The target is a bacterial carbonic anhydrase: MNEIEQLLENNRKWSERTTKVTPDFFASLAKQQSPKFLWIGCSDSRVPANQIVDLPPGEVFVHRNVANLVVHTDFNCLSVLQFAVDVLKVEHVIVCGHYGCGGINAALQSEPLNLGLVDNWLGHIRDIASKHEKELSKLSGAAKSARLCEINVLEQTENVKRNAIVRNAITRGQKLKIHSWVYSLKNGLVTDLSVD

The starting nanobody, numbered sequentially along its chain: QVQLQESGGGLVQAGGSLRLSCAASGTSIRFKAMGWYRQAPGKQREWVAGIAASGDTFYADFVKGRFTISRDNAKNTVFLQMNSLKPEDTAVYYCNRSVYFGRPSNGPWGKGTQVTVSS

Folding the sequences together gives this model.
């Protein structure tokens, strides 16, 4: 059995096990009304939203990109945001970064990756790093990476808050809160960066 | 209201040690990133160390292994163990949540605790 066929077999076993434990699981899932949460996270394979927050399918609407960016001209991310806020009526938007992010680390190197589109994408992170250079220049290694990771999440959270989609929802009285989180790969724990 | 109370500072000779404490009230630190900052006379406040809710710790370059940040969530308290102190460590030390400078609202600051290191 090749690697792809093994995934299909794993899926069959998972479906059978799930049905045995919870006979109406898939029927109930087909009736799911709306998630309360939008997750904007990193594409890193070690950072799966539902598993991190221990929620079953249907509970979290998910967008992922390299370094969990919310770019004002990114139709992909912003279409997800609009659908979550205006159609699904999520009550929470979570921007979740993680320590040891490859995109953050790559952006801190002086040399480009020479990959084209990825380098342009990382330019958004480099702009943030430049904005905070006075603080970041006093740091090196893991501390610098962790600090830029945190600053990036806070900046992307501000981009969510300033977006017309979110501002209009709040103005019309919709229940909506924006959260800034960082996930640790060391033990799977999340840190809340809010000052409230 | 959120309040932060720093303590444990004092006068110490170079090479000495101090242990700073920061008691938080009006909020739980259990899920928060916390940090220590310092400000010397005539200088800008600077980040010293940070600790995530996960327990991950990070330090500014000038610390060079001399300080250790820790937390006790049950006591809602953050600590900074400072060893091998130098005169250039003389400053008022503050704790706060994870903040970055230039943001208009980084929440309240405490009064800080004075650390004075004599040569």
């Amino acid at each position: 059995m090749n690697e792809i066929e093994q995934l299909l077999e794993n899926n069959r076993k998972w479906s059978e096990r799930t049905t045995k434990v919870t006979p109406d699981f898939f029927a109930s899932l087909a009736k799911q009304q709306s998630p309360k949460f939008l997750w904007i996270g990193c594409s890193d394979s070690r950072v799966p939203a539902n598993q991190i927050v221990d929620l079953p399918p249907g509970e979290v609407f998910v967008h992922r990109n390299v370094a969990n960016l919310v770019v004002h001209t990114d139709f992909n991310c912003l279409s997800v945001l609009q659908f979550a806020v205006d159609v699904l009526k999520v009550e929470h938007v979570i921007v979740c970064g993680h320590y040891g992010c490859g995109g953050i680390n790559a952006a801190l190197q002086s040399e480009p990756l020479n990959l084209g589109l990825v380098d342009n994408w990382l330019g958004h992170i480099r702009d943030i790093a430049s904005k905070h250079e006075k603080e970041l220049s006093k740091l090196s290694g893991a501390a610098k990476s962790a600090r830029l990771c945190e600053i990036n999440v806070l900046e992307q959270t501000e981009n969510v808050k300033r977006n017309a989609i979110v501002r209009n929802a709040i103005t019309r009285g919709q229940k909506l809160k924006i959260h800034s989180w960082v996930y640790s790969l060391k033990n799977g724990l999340v840190t809340d960066l809010s000052v409230d | 209201q959120v309040q932060l109370q720093e303590s444990g500072g004092g006068l110490v000779q170079a090479g000495g040690s101090l242990r700073l404490s920061c008691a938080a009230s009006g909020t739980s630190i259990r899920f928060k990133a916390m940090g220590w900052y310092r400000q010397a006379p005539g200088k800008q406040r600077e980040w010293v160390a940070g600790i995530a809710a996960s327990g991950d710790t990070f330090y500014a370059d000038f610390v060079k292994g001399r300080f250790t940040i820790s937390r006790d969530n049950a006591k809602n308290t953050v600590f900074l163990q400072m060893n091998s102190l130098k005169p250039e460590d003389t400053a008022v030390y503050y704790c706060n949540r994870s903040v970055y400078f230039g943001r208009p609202s980084n929440g309240p600051w405490g009064k800080g605790t004075q650390v004075t290191v004599s040569s």

All structures and outcomes here were predicted by computer, and none was measured.

## Design 1: S28T/Y100G

In the binder, S28 of CDR1 had no steady contact, while Y100 of CDR3 lay against the target's R147, I151 and L154. The predicted effect was positive, and this became the parent sequence. T28 stayed free and G100 only grazed the target, but binder V99 now reached L154, and F101 reached A143 and R147. Removing the ring may have let its neighbours settle, though the changes were not tested separately.

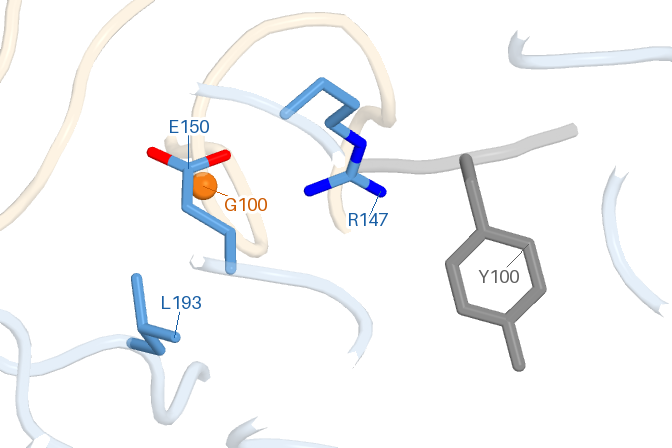
Y100G near target R147, E150 and L193, with the old side chain gray, the new residue orange and the target blue. In every panel, a dashed line is a polar contact in that particular model; the discussion ignores those that don't recur across predictions.

## Design 2: F58I

The binder's F58, in CDR2, rested on target Y99, A143 and A146. With isoleucine there, the modelled interface deteriorated. I58 touched L139, A143 and R147 instead, and binder F101 lost A143 and R147. A flat ring probably covers the small alanines better than a branched chain does.

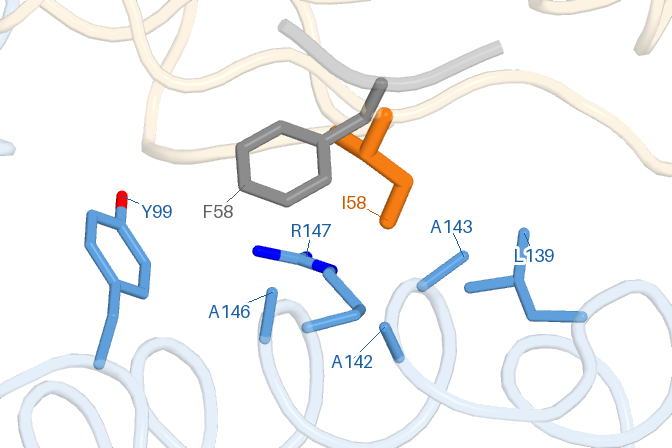
F58I with target Y99, L139, A143, A146 and R147.

## Design 3: K32Q/G100L

K32 of the binder's CDR1 formed a salt bridge with target D192 and hydrogen bonds with S194; G100 made only glancing contact. The predicted effect was strongly negative. Neutral Q32 kept none of those bonds, and although L100 found I151 and L154, binder F101 came off its helix. Lost charge and added bulk could both have contributed.

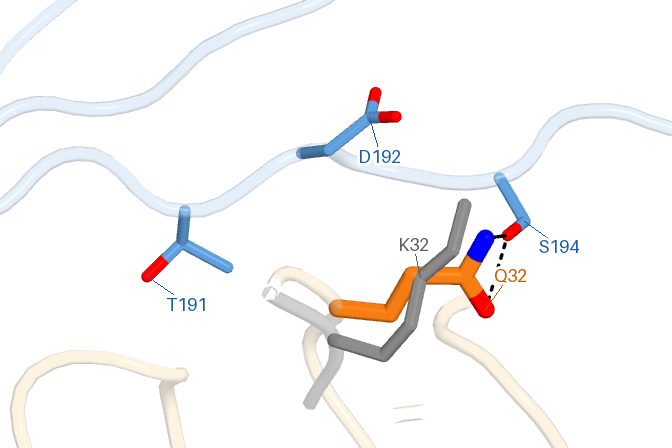
K32Q beside target T191, D192 and S194.

## Design 4: G100F/R103L

In the binder's CDR3, G100 skimmed the target, and R103 paired with target E135 while sitting near the like-charged R147. The modelled interface deteriorated sharply. F100 hardly met R147, L103 had no stable partner, and binder F101 left A143 and A146. The salt bridge may have been worth more than the nearby repulsion cost.

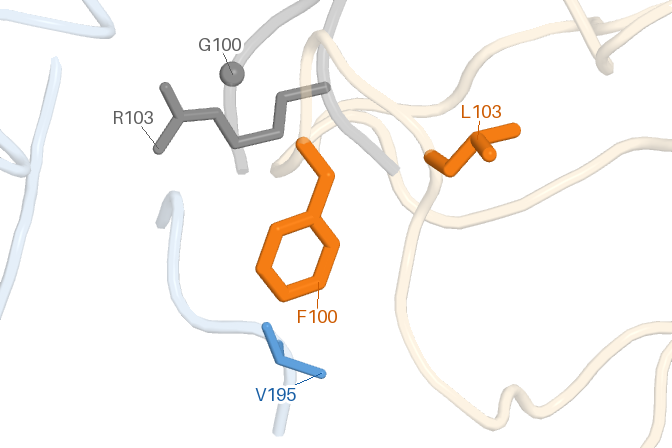
G100F/R103L, with target V195 drawn.

## Design 5: F58D/S98I

This design replaced the binder's F58, which covered target Y99 and the alanines, and S98, which brushed L193 and V195. A large negative effect was predicted, and no binding position could be assigned with confidence. Putting a carboxylate on a nonpolar patch is a plausible cause, though I98 may have shared the blame.

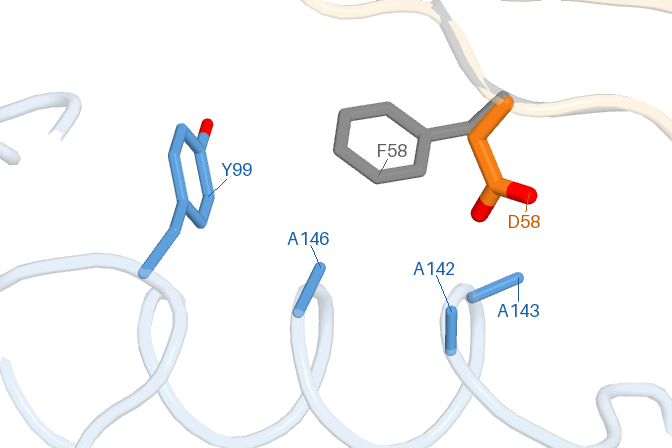
F58D laid onto the earlier pose, with target Y99, A142, A143 and A146.

## Design 6: R97H/S98D

Binder R97, in CDR3, made a salt bridge with target D196, next to the lightly engaged S98. Here the modelled interface deteriorated greatly. H97 held no steady contact, and D98 sat near target E150. Exchanging an attraction for a repulsion probably unsettled the loop, where V99 lost its hold on R147 and L154.

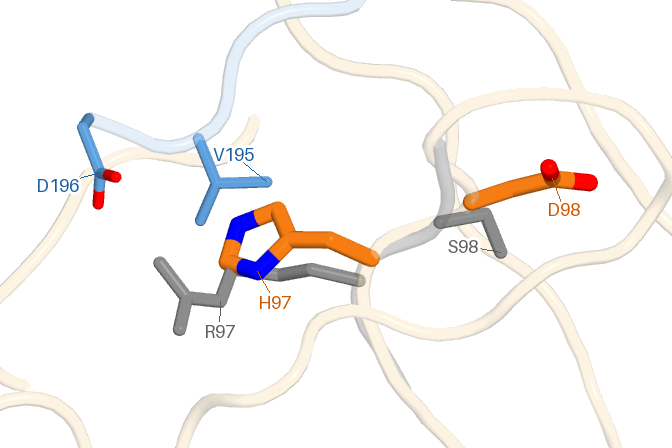
R97H/S98D with target V195 and D196.

## Design 7: F58Y/G100Y

Tyrosine replaced both the binder's F58, on target Y99, A143 and A146, and G100, which scarcely touched anything. The predicted effect was negative. Y58 kept the alanines but lost target Y99. Y100 hydrogen-bonded to E135 and packed broadly, yet binder F101 lost A143. Extra contacts at one position may thus have come at a neighbour's expense.

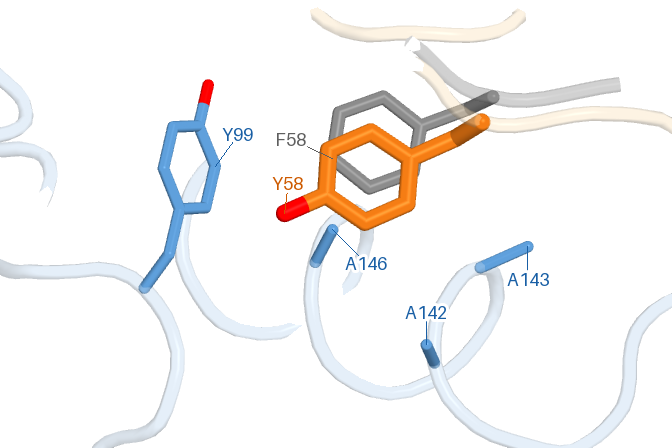
F58Y with target Y99, A142, A143 and A146.

## Design 8: F31I

F31, in the binder's CDR1, joined target D192 through a hydrogen bond between backbones. This single change made the modelled interface deteriorate severely. I31 kept the same bond, so the contacts did not explain the result.

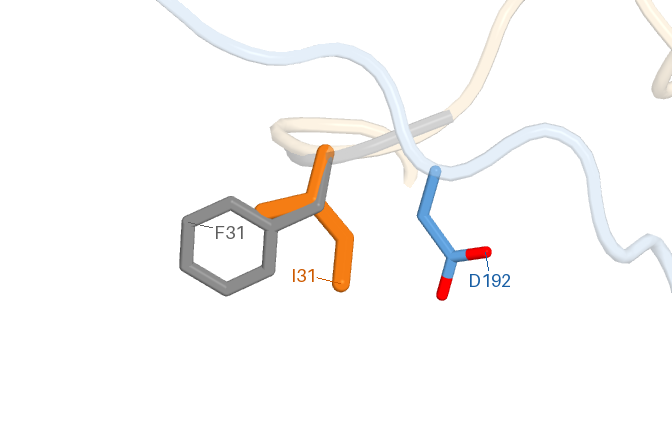
F31I beside target D192.

## Design 9: A33Q/V99F

The binder's A33 grazed target T191 and D192, while its V99 packed against L154 and V195 and made a backbone hydrogen bond with R147. The pair had a strongly negative predicted effect. Q33 gained a hydrogen bond to E150, but F99 retained only V195, and binder F101 lost A143 and R147. The larger side chains may have displaced CDR3.

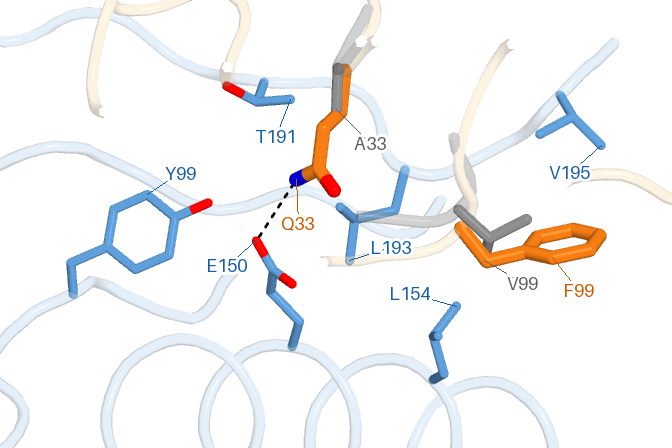
A33Q/V99F with target E150, L154, T191 and V195.

## Design 10: R97K/S98I

These changes removed the binder's R97, paired with target D196, and S98, which skirted L193 and V195. Deterioration of the modelled interface was large. Despite its charge, K97 found no lasting partner; I98 made little contact, and binder F101 shifted toward H132 and E155. Arginine's reach and forked tip may matter, but position 98 had changed too.

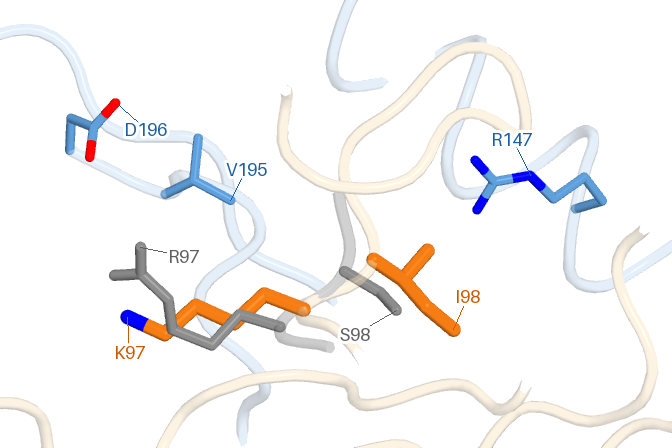
R97K/S98I with target R147, V195 and D196.

## Design 11: S98Q/F101L

Alongside the peripheral S98, this design changed binder F101, which packed on target A143, A146, R147 and E150 and made backbone hydrogen bonds with the last two. The effect was predicted to be negative. Q98 stayed peripheral, and L101 kept the hydrogen bonds but missed A143. Leucine seemed an incomplete substitute for the ring.

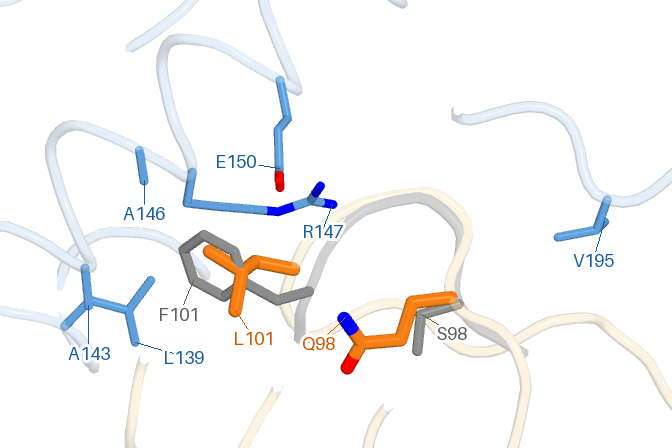
S98Q/F101L with target A143, A146, R147, E150 and V195.

## Design 12: S98G/F101P

The binder's loosely engaged S98 became glycine, and F101, seated on the helix from target A143 to E150, became proline. The modelled interface deteriorated. G98 only brushed V195, and P101 lay against E135 and L139. Proline lacks both an aromatic ring and a backbone NH, which could explain why the helix contacts disappeared.

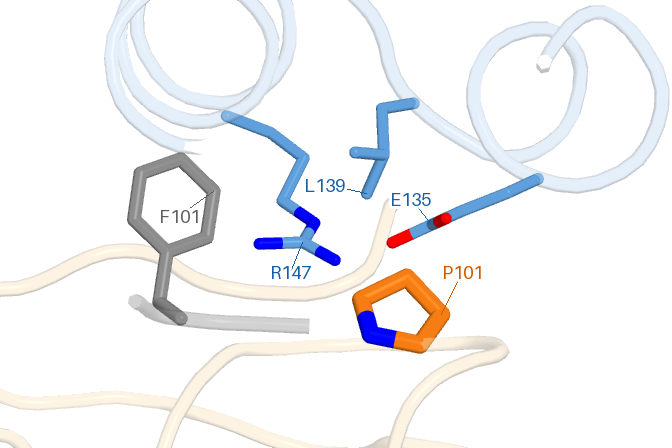
F101P with target E135, L139 and R147.

## Design 13: F31M/V99N

Binder F31 made its backbone bond with target D192, and V99 engaged R147, L154 and V195. Together these changes had a negative predicted effect. M31 preserved the bond, whereas N99 kept only L154, and binder F101 lost its hydrogen bond to R147. A polar amide probably suits this hydrophobic spot less well than valine.

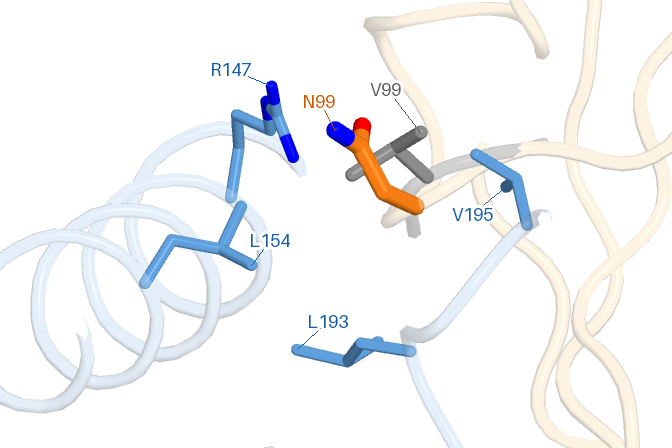
V99N with target R147, L154, L193 and V195.

## Design 14: F31S/A53G

Binder F31 bonded to the backbone of target D192, and A53, in CDR2, both packed on T191 and bonded to it through its backbone. The modelled interface improved, making this the new parent sequence. Both hydrogen bonds survived, and binder S54 added a backbone bond to T191, although F101 lost one to R147. Removing the methyl group may have let CDR2 approach the strand, but neither change was isolated.

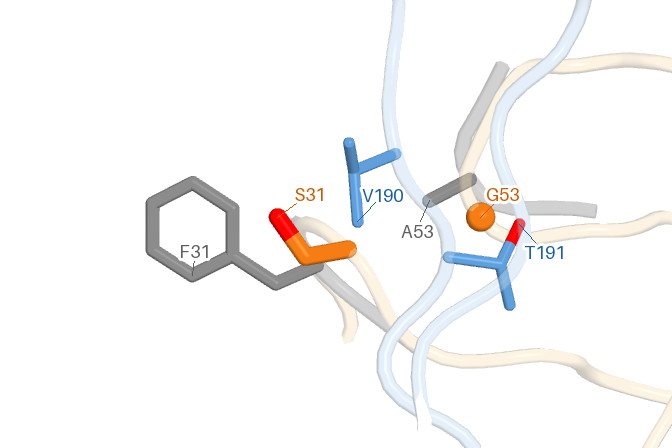
F31S/A53G with target V190 and T191.

## Design 15: G102Y

G102, in the binder's CDR3, had no regular contact with the target. Tyrosine there had a positive predicted effect and was carried into the parent sequence. Y102 packed against target E135 and L139, while binder R103 gave up a hydrogen bond to H132. The ring apparently covered unused surface without dislodging F101.

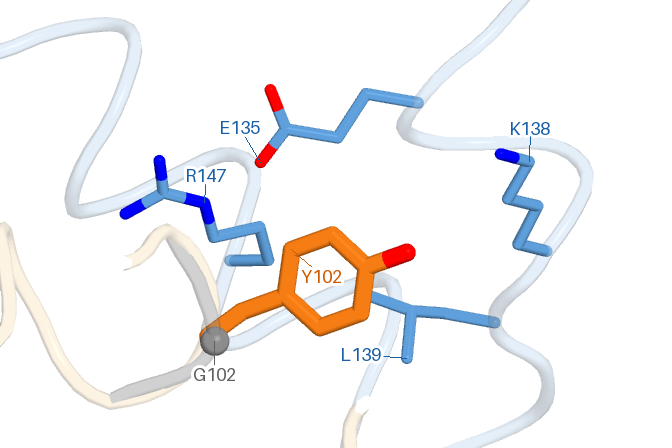
G102Y with target E135, K138, L139 and R147.

## Design 16: G53P/F58E

In the binder's CDR2, G53 made a backbone hydrogen bond with target T191, and F58 covered Y99, A143 and A146. The predicted effect was heavily negative, and the binder could not be placed reliably. Either change might have sufficed, since proline restricts the backbone and glutamate brings charge to a nonpolar patch.

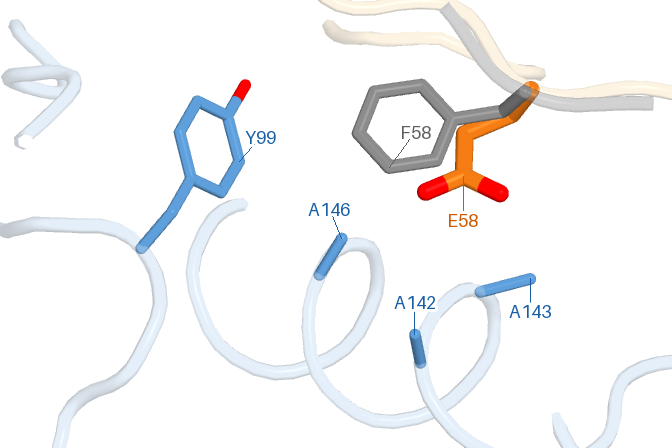
G53P/F58E, showing position 58 with target Y99, A142, A143 and A146.

## Design 17: G100K

Binder G100 lay in faint contact with target R147, E150 and L193. Once it became lysine, the modelled interface deteriorated drastically, leaving no trustworthy arrangement of the complex. A long positive chain near R147 may be unwelcome, or the loop may depend on glycine's flexibility.

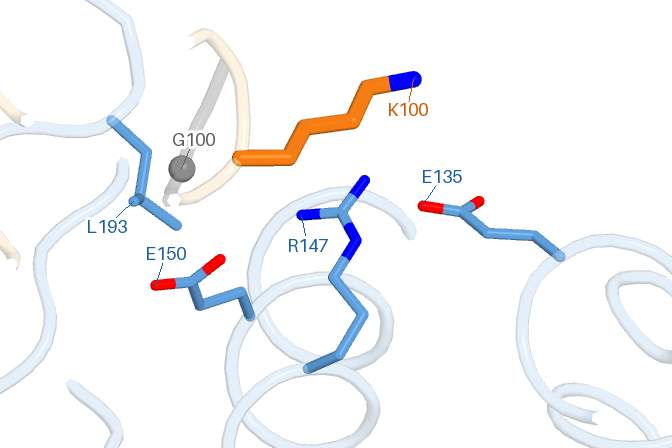
G100K with target E135, R147, E150 and L193.

## What this target wants

Design 15 was the best overall, combining S28T/F31S/A53G/Y100G/G102Y. Its interface was predicted with confidence and was far better than the starting one.

Its sequence: QVQLQESGGGLVQAGGSLRLSCAASGTTIRSKAMGWYRQAPGKQREWVAGIAGSGDTFYADFVKGRFTISRDNAKNTVFLQMNSLKPEDTAVYYCNRSVGFYRPSNGPWGKGTQVTVSS

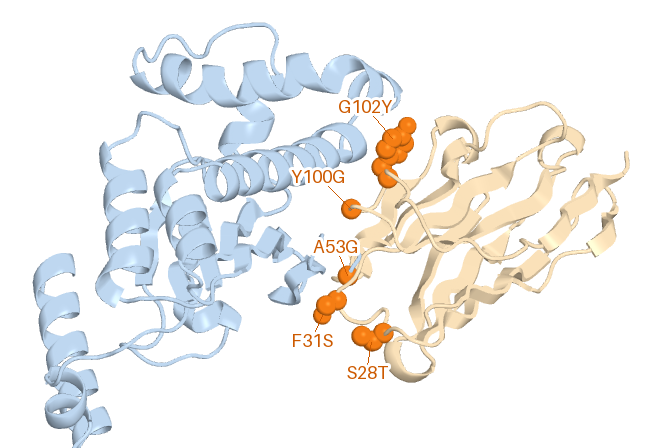
The final complex, with the target pale blue, the binder pale orange and the changed side chains as orange spheres.

The predictions favored aromatic rings on the target's helical face: binder F58 over target Y99, A143 and A146, F101 along A143 to E150, and Y102 against E135 and L139. Between them, they favored a compact hydrophobic valine at binder position 99 and glycine at 100.

Along the target's strand and tail, they favored small binder residues at 31 and 53, bonding through their backbones to D192 and T191, with K32 facing D192 and R97 near V195 and D196. Binder R103 paired with E135 and D56 with K186, though D56 was never varied.

The predictions disfavored isoleucine at binder position 31 or 58 and lysine at 100. With less certainty, because the changes came in pairs, they also disfavored acids at 58 or 98, other large residues at 100, and replacing K32, R97, V99, F101 or R103.